# Antibody mutations at the surface of a Bacillota eL8-family protein

The target is a ribosomal protein eL8/eL30/eS12/Gadd45 domain-containing protein from Bacillota: MSLDEIRNCNSKVIGTKQVKKAITKGLTKKVYIASDAEPHIINSLVETCKAHQTNYEMVEKMELLGSACGIDVGSATVALLYD

The starting binder is an antibody Fv: VH: EVQLVESGGGLVQPGGSLRLSCAASGFRFSYHAMNWVRQAPGKGLEWVGEILTKLLGGTTHYAESVKGRFTISRDDSKNSLYLQMNSLKTEDTAVYYCARLALVVLEDGFLIPVMDPWGQGTTVTVSS VL: DIVMTQTPLSLSVTPGQPASISCKSSQSLVNSHGQTFLNWVLQKPGQSPQRLIYEASNRFSGVPDRFSGSGSGTDFTLKISRVEAEDVGVYYCMQVYKGYTFGQGTKLEIK

Predicted complex (target, then binder):
């Protein structure tokens, strides 16, 4: 489903700070946020997405985002960028 | 320590079959796409195929030279990657490596694919 | 498919002298955000391949600073400022942008 989009995109950014930076620059096509991340992180990302009218989707676990990006740890967020 | 160990190589006649295994340790195997790469005697590296994570459907892709004859599979409960080789030809003679696909995280958060680590290889000889 | 072409295919160098290896891709390896999907791999005699350089110019941990990579778009270069005996082996460039493709390899030998 939506996780297939992550695999097929070569322009991906991870990390809360870097994702927020990409959002504010208008570079993001879609943002994924893990529901099991720290509440402060989730709220900050959602607020940033809403402020910039950025498409976002919640994903159940950080483990799913980490796996979709091929990294050995969970990730709170992934941004797919326009290419 | 992160490690990949291939096994199952040997001598086989043209038209025969052989199954290679790759045992992984020291990392979360289920998080990584895996690759097979081969090297014919005295030749360069040739990508054989990949298998994606089960989260991404476990989808496989193959080089044209092996499509329809080779099948890649994985067993995440055993941290193992497999290569089933059927209808073997003399040009399939090579050392076969398994390699993990990792993504390097850059300072700006971008991801770059890297094959690391590589196994030590297992030798397949297809000869009459 | 992206074709990777290396030159030269063989290189014989006096210890302490520089070496330069060229790699050319049939398509640009740079995405619209400036990331370059070109890696270098080294295979020492009798060993499996090992990582050397990622994103055209970044050394992996443990790679001596005498190795440097450069280039962009379709033209890439790996340089060794002062070749040492331990540098012998076959050097491959590798695109990781659309699938995976290796160059033919450049065998580095000591004179």
């Amino acid at each position: 489903m939506s996780l297939d989009e992550i695999r097929n995109c070569n322009s991906k950014v991870i990390g809360t700070k870097q994702v927020k930076k990409a959002i504010t620059k208008g570079l993001t096509k879609k943002v994924y946020i893990a529901s099991d991340a720290e509440p402060h992180i989730i709220n900050s990302l959602v607020e940033t997405c809403k402020a910039h009218q950025t498409n976002y989707e919640m994903v159940e676990k950080m483990e799913l985002l980490g796996s979709a990006c091929g990294i050995d740890v969970g990730s709170a967020t992934v941004a797919l960028l326009y290419d | 320590e992160v490690q990949l160990v291939e096994s199952g190589g040997g001598l086989v006649q043209p038209g025969g079959s052989l199954r290679l295994s790759c045992a992984a340790s020291g990392f979360r195997f289920s998080y990584h796409a895996m690759n097979w790469v081969r090297q014919a005697p005295g030749k360069g590296l040739e990508w054989v195929g990949e298998i994606l994570t089960k989260l991404l459907g476990g989808t496989t892709h193959y080089a044209e030279s092996v499509k329809g004859r080779f099948t890649i599979s994985r067993d995440d409960s055993k941290n193992s990657l497999y290569l089933q080789m059927n209808s073997l030809k003399t040009e399939d003679t090579a050392v076969y490596y398994c390699a993990r696909l990792a993504l390097v995280v850059l300072e700006d958060g971008f991801l770059i694919p890297v094959m690391d680590p590589w196994g030590q290889g297992t030798t397949v000889t297809v000869s009459s | 498919d992206i074709v990777m072409t290396q030159t030269p295919l063989s290189l014989s160098v006096t210890p302490g002298q520089p070496a330069s290896i060229s790699c050319k891709s049939s398509q640009s390896l740079v995405n619209s955000h400036g990331q370059t999907f070109l890696n270098w791999v080294l295979q020492k005699p009798g060993q499996s391949p090992q990582r050397l350089i990622y994103e055209a110019s970044n050394r992996f941990s443990g790679v001596p600073d005498r190795f440097s990579g450069s280039g962009s778009g379709t033209d890439f270069t790996l340089k060794i400022s002062r070749v040492e005996a331990e540098d012998v082996g076959v050097y491959y460039c590798m695109q990781v942008y659309k699938g995976y493709t290796f160059g033919q390899g450049t065998k580095l030998e000591i004179k």

The site spans target helices (Leu3, Arg7, Gln18, Glu63 to Cys69), loops (Asn10 to Ile14, Gly70 to Val73) and the chain's end (Leu81 to Asp83). All structures and binding effects here are computed, not measured. Numbering is sequential along each chain. Each mutant is compared with the reference, the best design so far.

## Heavy Phe110Tyr

Problem: Heavy Phe110 in CDR-H3 rests against target Val13 and Leu81. What does adding a hydroxyl do?

Solution: It is predicted to be tolerated, and the reference stays. Tyrosine keeps both contacts, probably because the ring is preserved, although light Ser32 loses its backbone hydrogen bond to target Asp83.

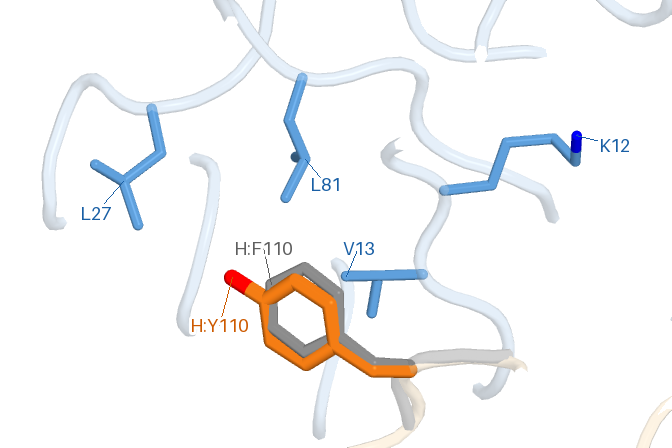
Heavy Phe110Tyr, with the old side chain gray, the new one orange, and target Lys12, Val13, Leu27 and Leu81 blue. Here and below, any dashes link polar atoms that lie close in one sampled model; only those that persist from model to model count as bonds in the text.

## Heavy Leu56Asn

Problem: Heavy Leu56 in CDR-H2 touches target Leu3 and Arg7. How does a polar residue of similar size fare?

Solution: The mutant ranks worse and is dropped. Its binding position cannot be modelled reliably, so a loss of nonpolar packing is only a plausible explanation.

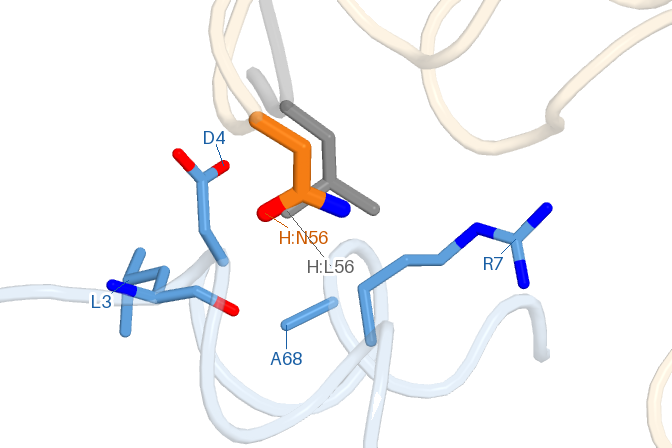
Heavy Leu56Asn with target Leu3, Asp4, Arg7 and Ala68.

## Heavy Val105Tyr

Problem: Heavy Val105 in CDR-H3 meets target Ile14. What happens with a large aromatic residue here?

Solution: Predicted binding is weaker, so valine stays. The modelled complex is too uncertain to assign contacts, but tyrosine may be too bulky for the space.

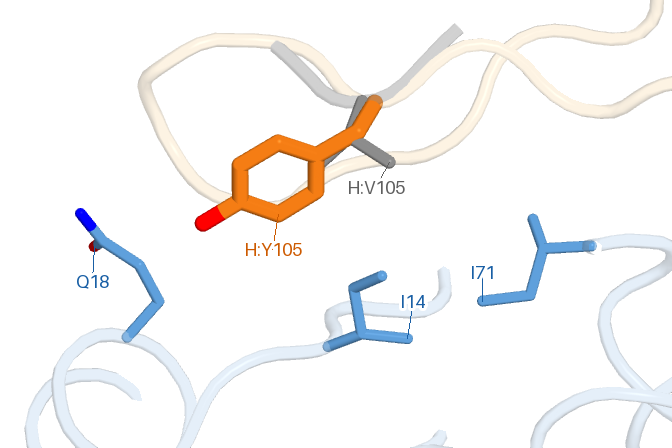
Heavy Val105Tyr with target Ile14, Gln18 and Ile71.

## Light Tyr97Asn

Problem: Light Tyr97 in CDR-L3 hydrogen-bonds through its backbone to target Asn10. Does its side chain matter?

Solution: The mutation is predicted to be damaging and is not kept. No dependable arrangement emerges. Asparagine offers the same backbone atoms, so the ring perhaps helps position the loop.

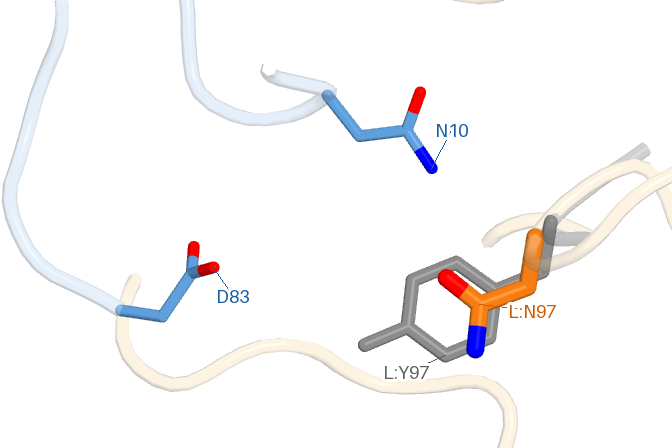
Light Tyr97Asn with target Asn10 and Asp83.

## Heavy His32Thr

Problem: Heavy His32 in CDR-H1 hydrogen-bonds to target Asp72. How does the shorter threonine compare?

Solution: It ranks about the same, leaving the reference unchanged. Threonine hardly reaches target Asp72, and heavy Leu55 loses packing. Gains elsewhere, including a salt bridge from heavy Glu50 to target Arg7, may compensate.

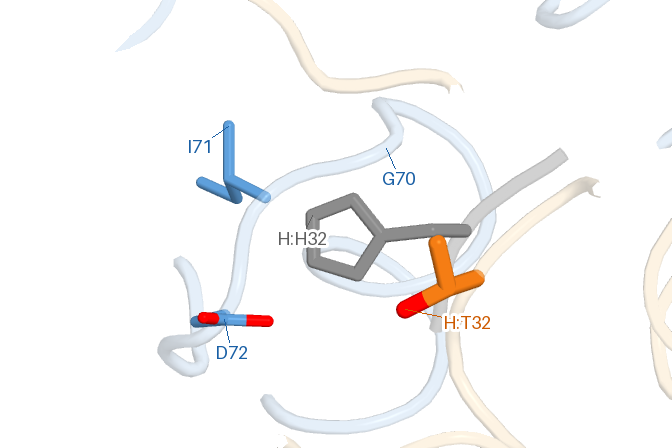
Heavy His32Thr with target Gly70, Ile71 and Asp72.

## Heavy Leu103Asn

Problem: Heavy Leu103 in CDR-H3 lies against target Cys69. What follows when an amide replaces this hydrocarbon?

Solution: Predicted binding is stronger, and the mutant becomes the reference. Asparagine hydrogen-bonds to the backbone of target Cys69, while its own backbone bonds to that of target Gly70. Exposed backbone groups at this helix end probably suit a polar partner.

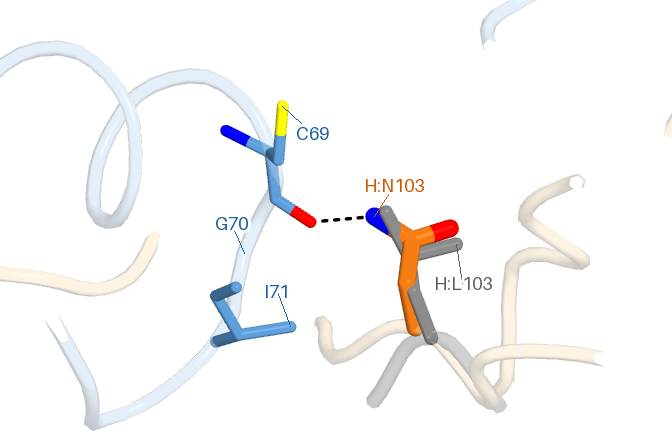
Heavy Leu103Asn with target Cys69, Gly70 and Ile71.

## Light His33Met

Problem: Light His33 in CDR-L1 touches target Leu27 and Leu81 and hydrogen-bonds to the backbone of target Tyr82. What does methionine change?

Solution: The mutant ranks worse, and histidine stays. Methionine contacts target Lys25, Leu27 and Leu81 but lacks the hydrogen bond. Among other shifts, heavy Asn103 loses its bond to target Gly70. The new contacts apparently do not repay these losses.

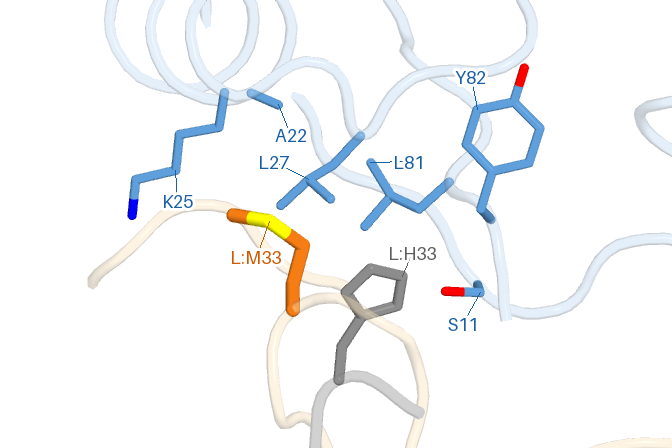
Light His33Met with target Lys25, Leu27, Leu81 and Tyr82.

## Heavy Leu55Val

Problem: In the current reference, heavy Leu55 in CDR-H2 contacts target Leu64. What is the effect of shortening it?

Solution: The mutation is predicted to be advantageous and is carried forward. Valine settles against target Leu3, Ser67 and Ala68. The backbone of heavy Ser30 gains a hydrogen bond to target Ser67, and heavy Tyr31 reaches target Gly66. The compact side chain may let both loops sit more snugly on the helix.

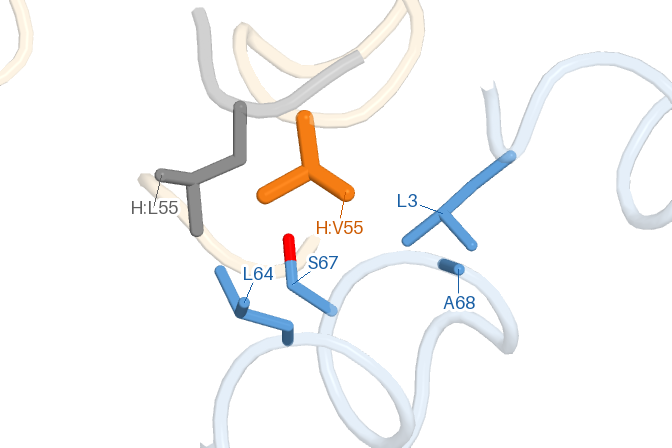
Heavy Leu55Val with target Leu3, Leu64, Ser67 and Ala68.

## Heavy Tyr31Phe

Problem: Heavy Tyr31 in CDR-H1 covers target Glu63, Gly66, Ser67, Asp72 and Val73. What does removing its hydroxyl do?

Solution: Predicted binding is essentially unchanged, and the reference keeps tyrosine. Phenylalanine retains all these contacts except target Val73, and heavy Arg28 gains a salt bridge to target Glu63. The ring seems to do most of the work.

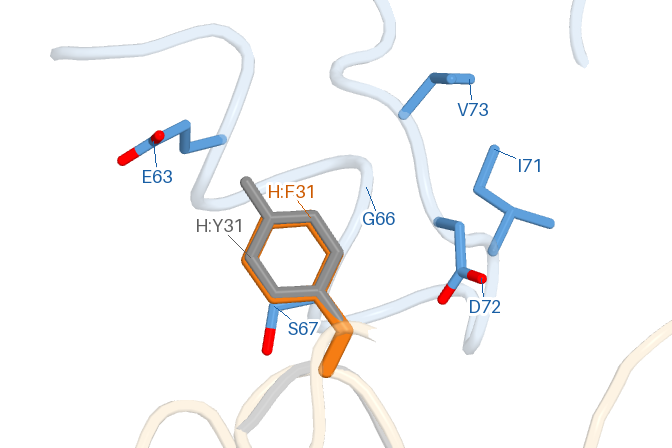
Heavy Tyr31Phe with target Glu63, Gly66, Ser67, Asp72 and Val73.

## Heavy Thr53His

Problem: Heavy Thr53 in CDR-H2 only grazes target Ser67. How does histidine fare here?

Solution: It ranks worse and is set aside. Histidine touches and hydrogen-bonds to target Ser67, but heavy Ser30, Tyr31 and Val55 lose contacts with target Ser67, Gly66 and Leu3, respectively. The ring may make its own contact by displacing its neighbours.

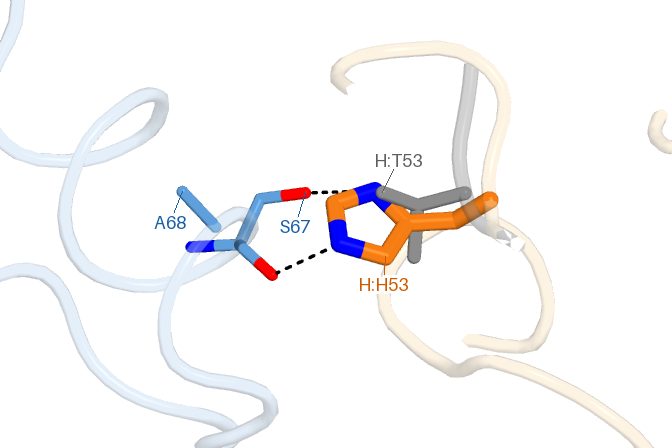
Heavy Thr53His with target Ser67 and Ala68.

## Heavy Gly109Tyr

Problem: Heavy Gly109 in CDR-H3 shares a main-chain hydrogen bond with target Ile14. What happens when it acquires a side chain?

Solution: The mutation is predicted to be damaging, so glycine remains. Tyrosine keeps the bond and leans on target Ile14 and Gln18, but the backbone of heavy Glu107 loses its bond to target Gln18. The loop may need glycine's small size or flexibility.

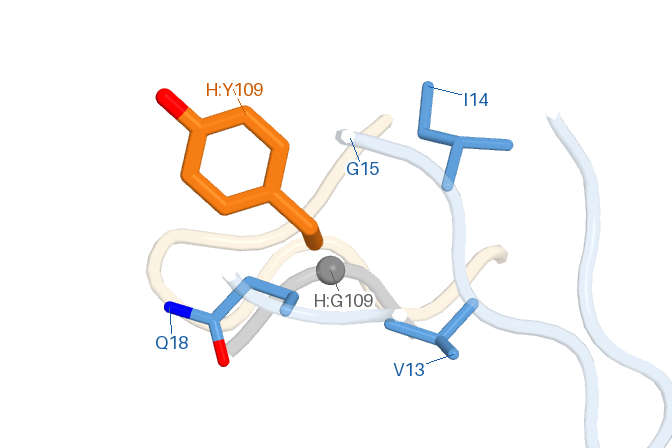
Heavy Gly109Tyr with target Val13, Ile14, Gly15 and Gln18.

## Heavy Thr53Asn

Problem: Heavy Thr53 still makes only marginal contact with target Ser67. What does asparagine do in its place?

Solution: This mutant ranks better and becomes the reference. Asparagine hydrogen-bonds to the backbone of target Ser67, although heavy Ser30 loses its bond to that residue and heavy His32 leaves target Ile71. The amide probably reaches the backbone with less crowding than a histidine ring causes.

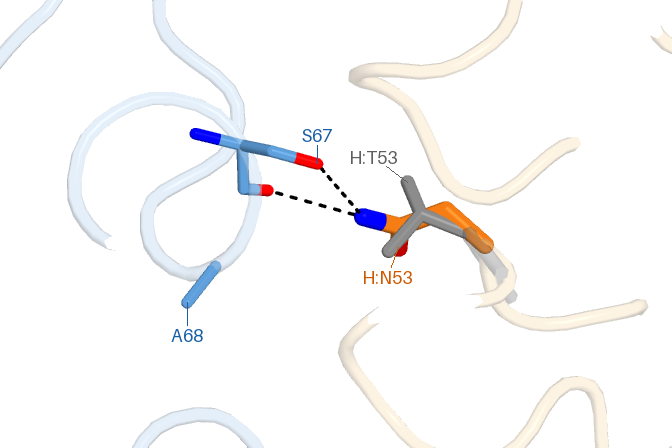
Heavy Thr53Asn with target Ser67 and Ala68.

## Heavy Phe110Arg

Problem: Heavy Phe110 sits on target Val13 and Leu81. How does a long, positively charged side chain compare?

Solution: Predicted binding is weaker, and phenylalanine stays. Arginine merely brushes target Lys12, Val13 and Leu81, and heavy Leu111 loses its main-chain bond to target Lys12. A charge probably suits this nonpolar patch poorly.

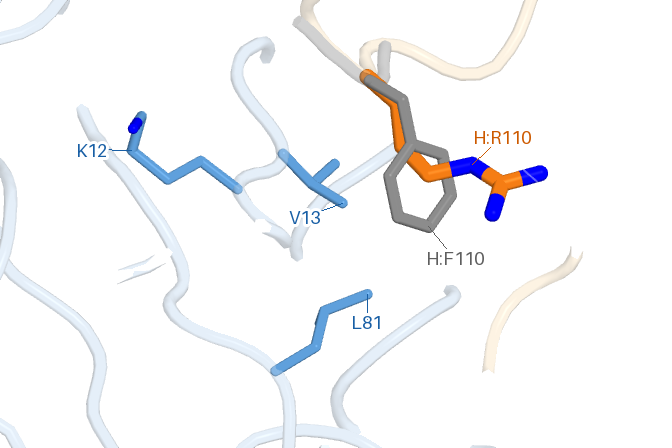
Heavy Phe110Arg with target Lys12, Val13 and Leu81.

## Heavy Arg28Lys

Problem: Heavy Arg28 in CDR-H1 has little contact with target Asp72. What comes of exchanging one basic residue for another?

Solution: The exchange is predicted to be tolerated, and the reference stands. Lysine touches target Asp72 and hydrogen-bonds to its backbone. These contacts do not explain the unchanged ranking.

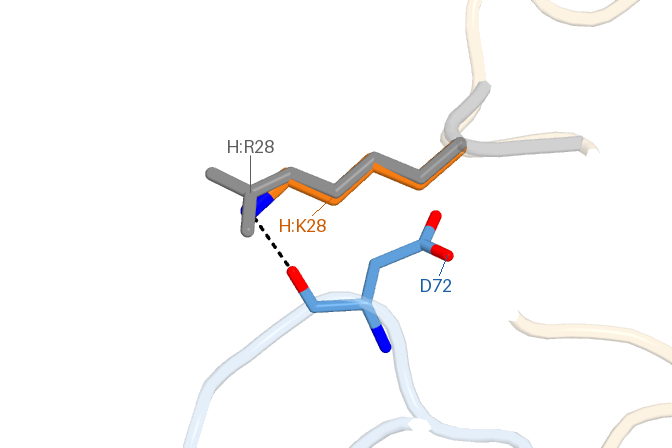
Heavy Arg28Lys with target Asp72.

## Heavy Phe110Glu

Problem: What happens when heavy Phe110, against target Val13 and Leu81, gives way to a negatively charged residue?

Solution: The mutant ranks far worse and is discarded. Glutamate keeps only the contact with target Val13, while heavy Val55 loses target Leu3 and light Phe37 loses target Asn10. Burying a carboxylate on nonpolar surface is probably costly, on top of losing the ring.

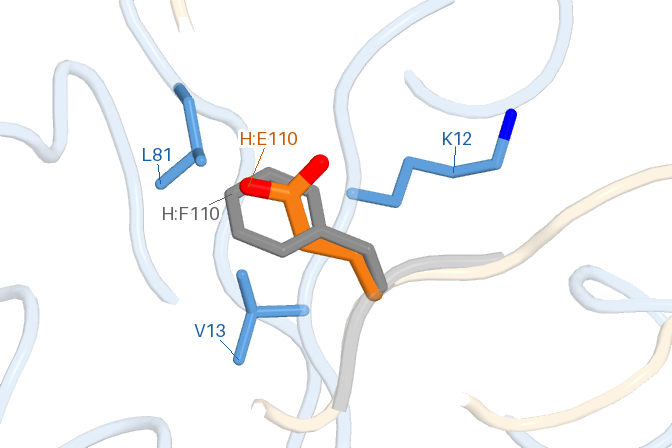
Heavy Phe110Glu with target Lys12, Val13 and Leu81.

## Heavy Tyr31Leu

Problem: Heavy Tyr31 now lies across target Gly66, Ser67 and Asp72. How does an aliphatic replacement fare?

Solution: It is predicted to be damaging, so tyrosine stays. Leucine keeps target Ser67 and Asp72 but misses Gly66, and heavy His32 loses target Gly70. Heavy Arg28 gains a salt bridge to target Glu63, apparently too little to compensate. A flat ring likely covers this surface better.

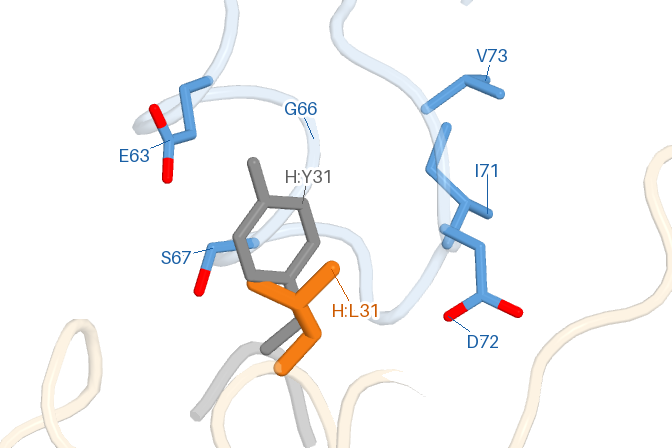
Heavy Tyr31Leu with target Glu63, Gly66, Ser67 and Asp72.

## The final design and what the target favors

The best design carries heavy Thr53Asn, Leu55Val and Leu103Asn. It ranks far better than the start, and its interface is predicted with confidence.

Final sequence: VH: EVQLVESGGGLVQPGGSLRLSCAASGFRFSYHAMNWVRQAPGKGLEWVGEILNKVLGGTTHYAESVKGRFTISRDDSKNSLYLQMNSLKTEDTAVYYCARLANVVLEDGFLIPVMDPWGQGTTVTVSS VL: DIVMTQTPLSLSVTPGQPASISCKSSQSLVNSHGQTFLNWVLQKPGQSPQRLIYEASNRFSGVPDRFSGSGSGTDFTLKISRVEAEDVGVYYCMQVYKGYTFGQGTKLEIK

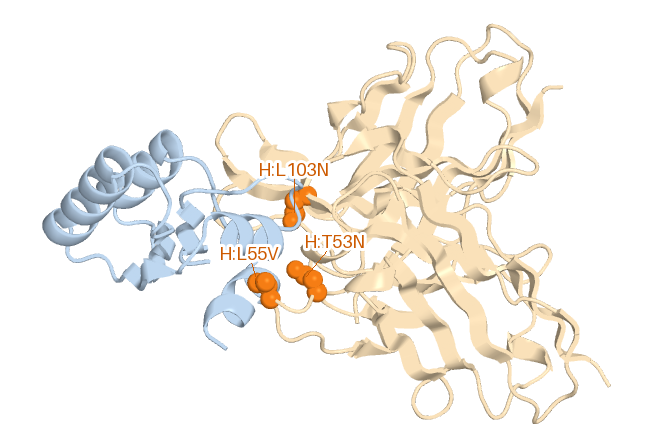
The final complex, with the target pale blue, the binder pale orange, and side chains that differ from the start as orange spheres.

The predictions favor aromatic rings at heavy 110, over target Val13 and Leu81, and at heavy 31, over target Gly66, Ser67 and Asp72. Phenylalanine or tyrosine serves at either. They favor modest aliphatic residues elsewhere: heavy Val55 and Leu56 against target Leu3 and Ala68, and heavy Val105 against target Ile14.

Where the target exposes backbone, the predictions favor well-fitted hydrogen-bonding partners: heavy Asn53 and Asn103 along target Ser67 to Gly70, and light His33 at target Tyr82. Heavy Gly109 and light Tyr97, which bond through their own backbones, are best retained, whereas heavy 28 and 32 tolerate the replacements tried.

The predictions argue against charge at heavy 110, especially glutamate, against bulky rings at heavy 53, 105 and 109, and against asparagine at heavy 56. Extra contacts alone are a poor guide, since a side chain can touch more of the target while its neighbours touch less.